# Side-chain swaps in a minibinder for a UPF0175 family protein

The target is a UPF0175 family protein from an Archaeoglobales archaeon.

Target sequence: MKTISIEVPDEIKVPEKDLERLVKVELALRLYQKGYVSLGQARRISNLSKWEFLELLSKEKIPVNYDENEFKKDLKVIEQL

Starting binder: SVKKELIEAYEEAYELLKKLKEKGKDTIEGNKYYVQLAKLMESLKNNEPGVEEAIKKLRKKIRAALKEVDS

Here is the predicted structure of the unmutated complex.
């Protein structure tokens, strides 16, 4: 597991808990947009559900990198319902 | 069945994505269908009412988009 520490000036009046959540979501979003992480990895970083992360991608106008592997995984999930 | 309806919706949405990429068009509008499909899958897991009708309604939208891409 990797840990990254950043310093934020005290003049920025965002509660630390809210800042942590924002950093995780924004990092996951940009790593996904740049192709560094899979959808599953981005969800784990951001602690968002699949549909929550997909909704965020839609709002940010970031295309889903939906390939044949992701398609087959979704079909397998449906078959198991 | 509801499972079959959802599988076909996913197949149609995937076909739309492939056609948009093939034609070099923006695929961002396709994201909306995947958001709705993921919500419907969750609704099906939770045994919510009206899922099959919602899937059929979504499939109509996807098919209309497929026709637009082909024209």
């Amino acid at each position: 597991m990797k840990t990254i520490s950043i310093e934020v000036p005290d003049e920025i009046k965002v509660p630390e808990k809210d800042l942590e959540r924002l950093v995780k979501v924004e990092l996951a979003l940009r790593l996904y947009q740049k192709g560094y992480v899979s959808l599953g990895q981005a969800r784990r970083i951001s602690n968002l559900s699949k549909w929550e992360f997909l909704e965020l991608l839609s709002k940010e106008k970031i295309p889903v990198n939906y390939d044949e592997n992701e398609f087959k995984k979704d079909l397998k999930v449906i078959e198991q319902l | 069945s509801v499972k079959k309806e959802l599988i076909e919706a996913y197949e149609e949405a995937y076909e739309l994505l492939k056609k948009l990429k093939e034609k070099g068009k923006d695929t961002i509008e396709g994201n909306k269908y995947y958001v709705q499909l993921a919500k419907l899958m969750e609704s099906l897991k939770n045994n919510e009412p009206g899922v099959e009708e919602a899937i059929k309604k979504l499939r109509k939208k996807i098919r209309a988009a497929l026709k637009e891409v082909d024209s």

Every structure and every effect on binding described here is computed, not measured.

## 1. Y10M

Can methionine stand in for tyrosine in the binder's first helix?

Prediction: Y10M underperforms the starting design in silico. Y10 rests against target D74 and I78, whereas M10 reaches only D74. The broad ring probably covers this surface better than a slim, flexible chain.

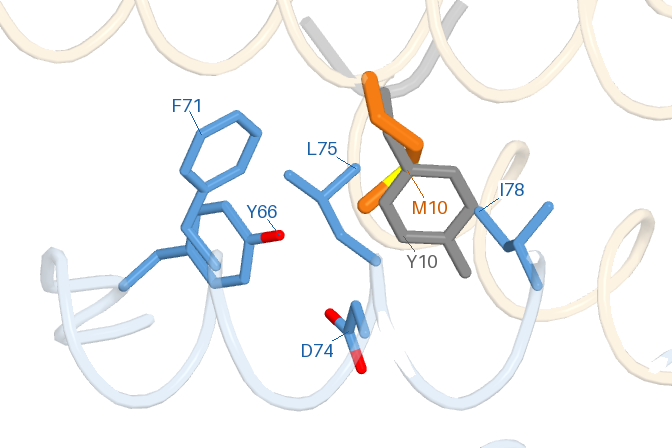
Y10M near target D74 and I78, with the old side chain gray, the new one orange and target residues blue. In every panel, a dashed line is a polar contact in that particular model; the text counts only contacts that most of the models share.

## 2. T27I

What does isoleucine do in the binder's loop?

Prediction: T27I comes out about level with the start. T27 only grazes target P63 and I27 settles against it, but the added nonpolar contact brings no clear benefit.

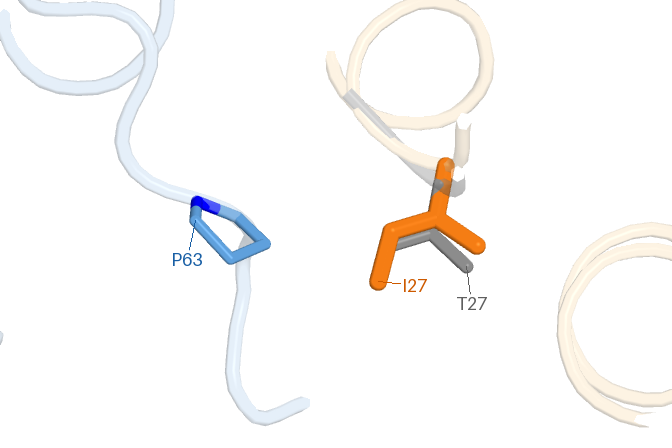
T27I beside target P63.

## 3. I7A

What happens when binder position 7 shrinks to alanine?

Prediction: I7A makes little difference. I7 touches target L75 and I78, while A7 keeps only I78, suggesting that the L75 contact is dispensable.

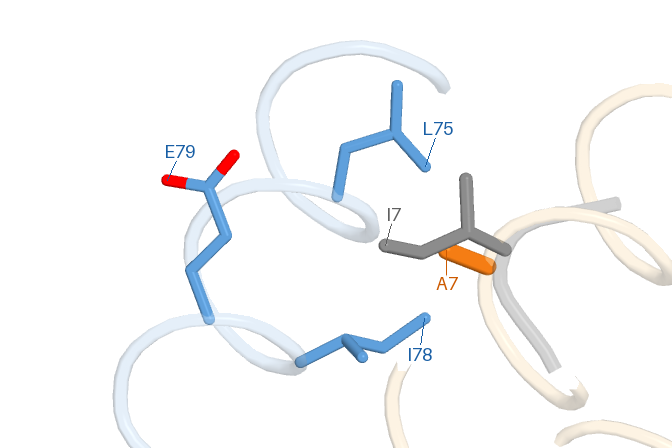
I7A with target L75, I78 and E79.

## 4. L17F

How does an aromatic ring fare at binder position 17?

Prediction: L17F outperforms the start in silico and becomes the incumbent, the best design so far. Both leucine and phenylalanine lie against target Y66, so the partner is unchanged. A flat aromatic face may simply fit that tyrosine better.

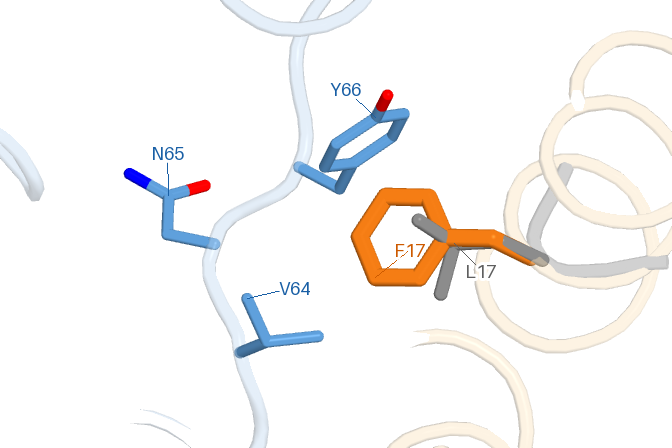
L17F with target V64, N65 and Y66.

## 5. N31Q

Does a longer amide matter in the binder's second helix?

Prediction: N31Q roughly ties the incumbent and is set aside. Like asparagine, glutamine hydrogen-bonds to the backbone of target I62 and V64 and sits against P63 and V64. Either amide seems able to serve this loop.

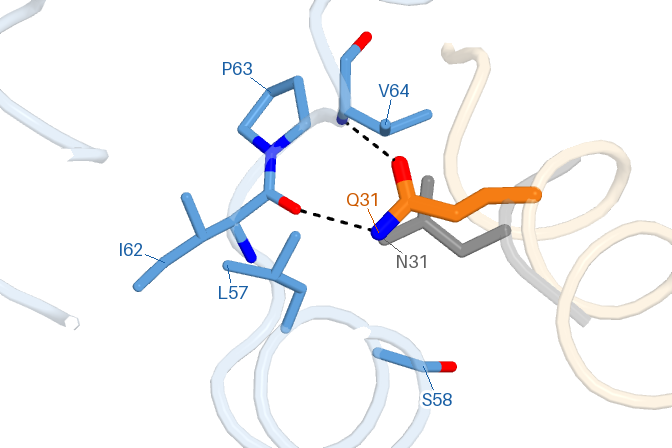
N31Q with target I62, P63 and V64.

## 6. L6K

What if lysine replaces leucine at binder position 6?

Prediction: L6K underperforms the incumbent by a wide margin in silico. L6 leans on target I78, but the mutant yields no reliable bound arrangement, so its contacts are unknown. A charge is plausibly costly beside that hydrophobic side chain.

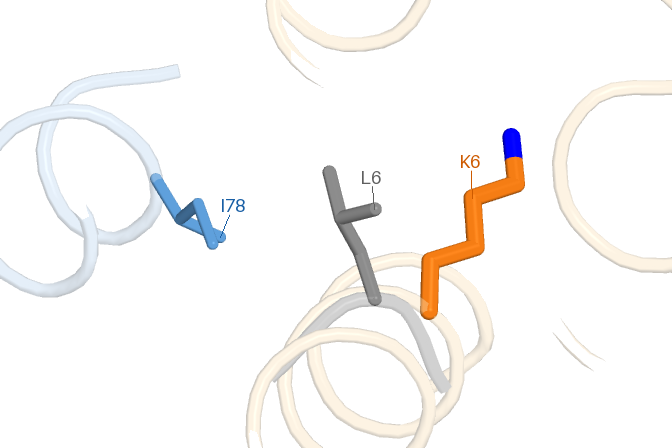
L6K overlaid on the earlier design's pose, beside target I78.

## 7. K3R+I28K+N31L+K39Y

How do these swaps across both binder helices fare together?

Prediction: K3R+I28K+N31L+K39Y heavily underperforms in silico. In the incumbent, K3 meets target I78 and L81, I28 meets K61 and P63, N31 bonds to the loop backbone, and K39 touches W51. The mutant cannot be placed with confidence. Leucine cannot make the amide's hydrogen bonds, and K28 might repel target K61, but no single swap can be blamed.

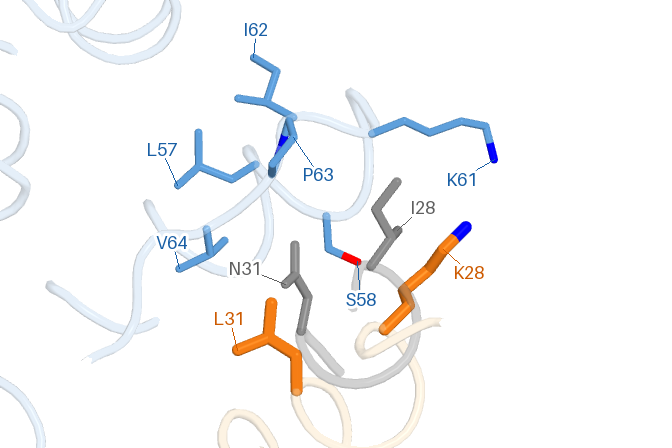
N31L and I28K with target K61, I62, P63 and V64.

## 8. K3E+Y34R+V35A+L44A

What comes of pairing new charges with smaller side chains?

Prediction: In silico, K3E+Y34R+V35A+L44A underperforms the incumbent. Binder R34 forms salt bridges with target E70 and D74, but loses the tyrosine's contact with V64 and sits near the like-charged K50. E3 lets go of target L81 and A44 scarcely reaches it, while A35 retains L54 and E55. The salt bridges apparently do not offset the combined costs.

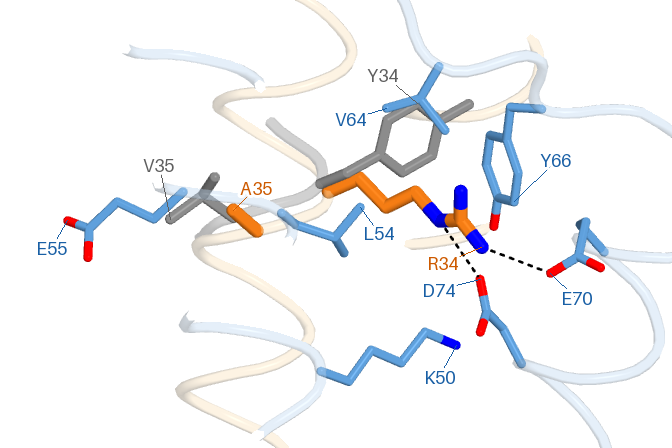
Y34R and V35A with target K50, L54, E55, E70 and D74.

## 9. Y14D

How does aspartate do at binder position 14?

Prediction: Y14D underperforms in silico. Y14 spreads across target Y66, D67, E68 and F71 and hydrogen-bonds to the E68 backbone. D14 keeps only F71 and brings its negative charge near E68. Lost coverage and repulsion probably both contribute.

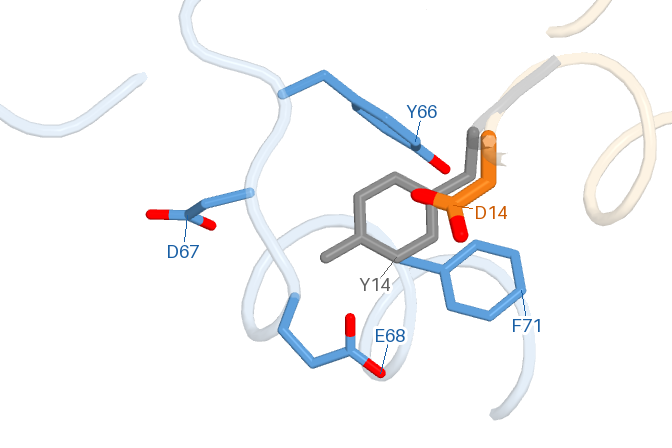
Y14D with target Y66, D67, E68 and F71.

## 10. K39A

Does the binder need a long side chain at position 39?

Prediction: K39A leaves performance essentially unchanged. Alanine still touches target W51, as lysine does, so the length and charge appear to add little.

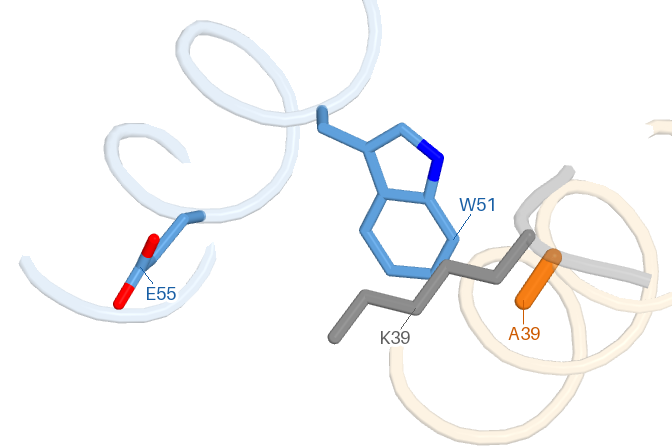
K39A with target W51 and E55.

## 11. Y14F

What does the hydroxyl of binder Y14 contribute?

Prediction: Y14F is about even with the incumbent. F14 loses the hydrogen bond to the target E68 backbone but still covers Y66, D67, E68 and F71. Set beside Y14D, this points to the ring as the useful part.

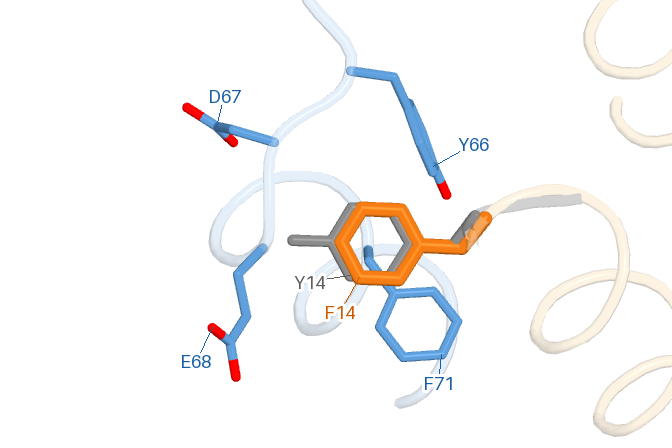
Y14F with target Y66, D67, E68 and F71.

## 12. I28F

What does phenylalanine do at binder position 28?

Prediction: I28F outperforms the incumbent in silico and joins L17F in the design. I28 touches target K61 and P63, and F28 extends that footprint to S58 and I62, a likely source of the gain. Binder Y34 also picks up target L54 and a hydrogen bond to D74, although it does the same in Y10M and K39A without any overall improvement.

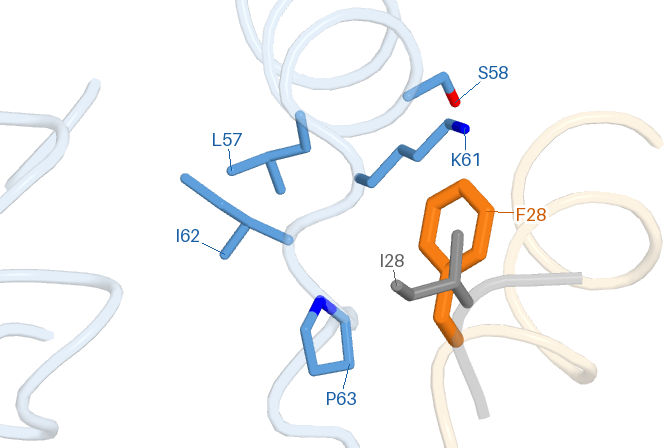
I28F with target S58, K61, I62 and P63.

## 13. L6Y+Y14Q+F28Y+L44D

How does the binder respond to more polar side chains at these sites?

Prediction: L6Y+Y14Q+F28Y+L44D underperforms sharply in silico. Binder Y6 keeps target I78, but Q14 loses F71 and merely brushes Y66, D67 and E68. Y28 holds S58 and K61 while giving up I62 and P63, and D44 abandons L81. Packing thins in several places, so the cost cannot be pinned on one swap.

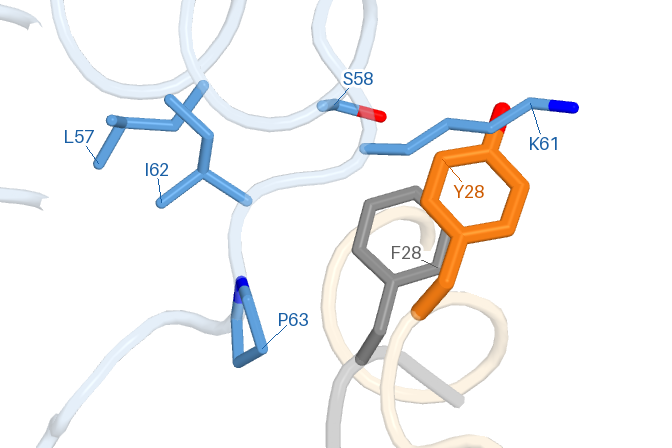
F28Y with target S58, K61, I62 and P63.

## 14. I7V

How does valine compare with isoleucine at binder position 7?

Prediction: I7V performs much like the incumbent and is not kept. V7 preserves contact with target L75 and I78. As with I7A, size seems to matter little here.

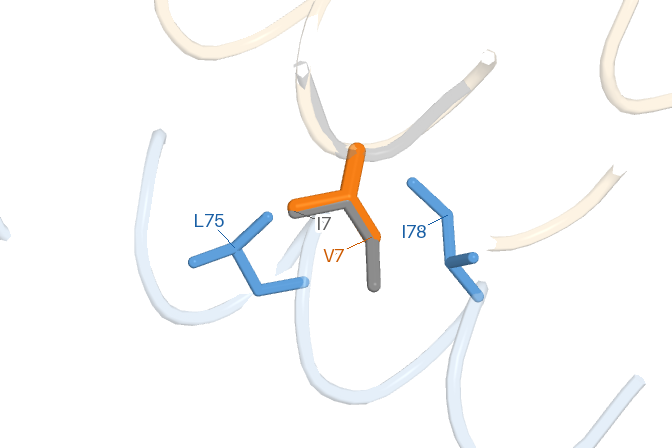
I7V with target L75 and I78.

## 15. I7K+N31Q+S43A

What happens when the longer amide returns with other swaps?

Prediction: I7K+N31Q+S43A outperforms in silico, and this mutant becomes the incumbent. Binder Q31 retains the backbone bonds to target I62 and V64 and adds a hydrogen bond to S58. K7 largely withdraws from target L75 and I78, and position 43 has no lasting target contact before or after. The S58 bond may help, as may alanine's preference for helices, but N31Q alone was neutral in an earlier design, so the credit stays with the set.

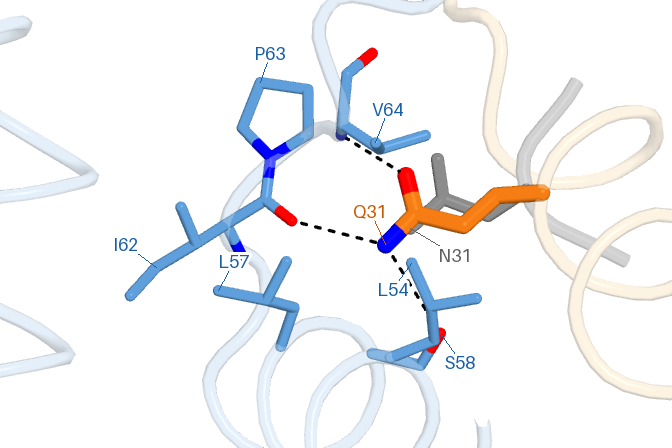
N31Q with target S58, I62, P63 and V64.

## 16. K21R+T27V+V35A+K45E

What do these swaps in the binder's helices and loop do together?

Prediction: K21R+T27V+V35A+K45E outperforms the incumbent in silico and takes its place. Binder K21 only skims target N65 and Y66, whereas R21 hydrogen-bonds to the Y66 backbone. V27 makes fuller contact with P63 than threonine does, A35 keeps L54 but releases E55, and E45 touches L81 as lysine does. Binder Y34 and A38 also gain target K50. The arginine's bond is a plausible contributor, though no swap is tested alone.

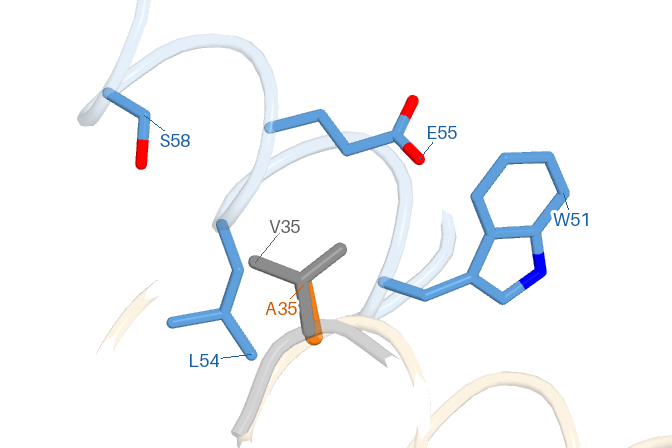
V35A with target W51, L54, E55 and S58.

## What does this target want from a binder?

The best design overall carries I7K+L17F+K21R+T27V+I28F+N31Q+V35A+S43A+K45E. It far outperforms the start in silico, with a confidently predicted interface.

Final binder: SVKKELKEAYEEAYELFKKLREKGKDVFEGQKYYAQLAKLMEALENNEPGVEEAIKKLRKKIRAALKEVDS

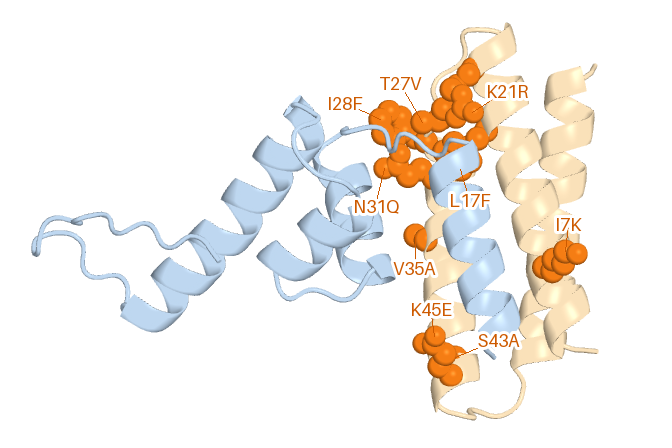
The final complex, with the target pale blue, the binder pale orange and side chains that differ from the start as orange spheres.

The predictions favor aromatic coverage: binder Y10 against target D74 and I78, tyrosine or phenylalanine at 14 across Y66, D67, E68 and F71, F17 against Y66, and F28 on the K61 to P63 loop. Binder Y34 also spans a broad patch including target K50, L54, Y66 and D74, though its value is never isolated.

They also favor keeping binder L6 against target I78 and, more tentatively, L44 against L81. The exposed backbone of the target's loop suits hydrogen-bonding side chains, with an amide at binder position 31 and possibly arginine at 21. Binder positions 7, 27 and 39 look tolerant.

The swaps to avoid, on these predictions, are lysine at binder position 6, aspartate at 14 and methionine at 10. New salt bridges are no guarantee of stronger predicted binding when they come with lost packing and a like charge nearby.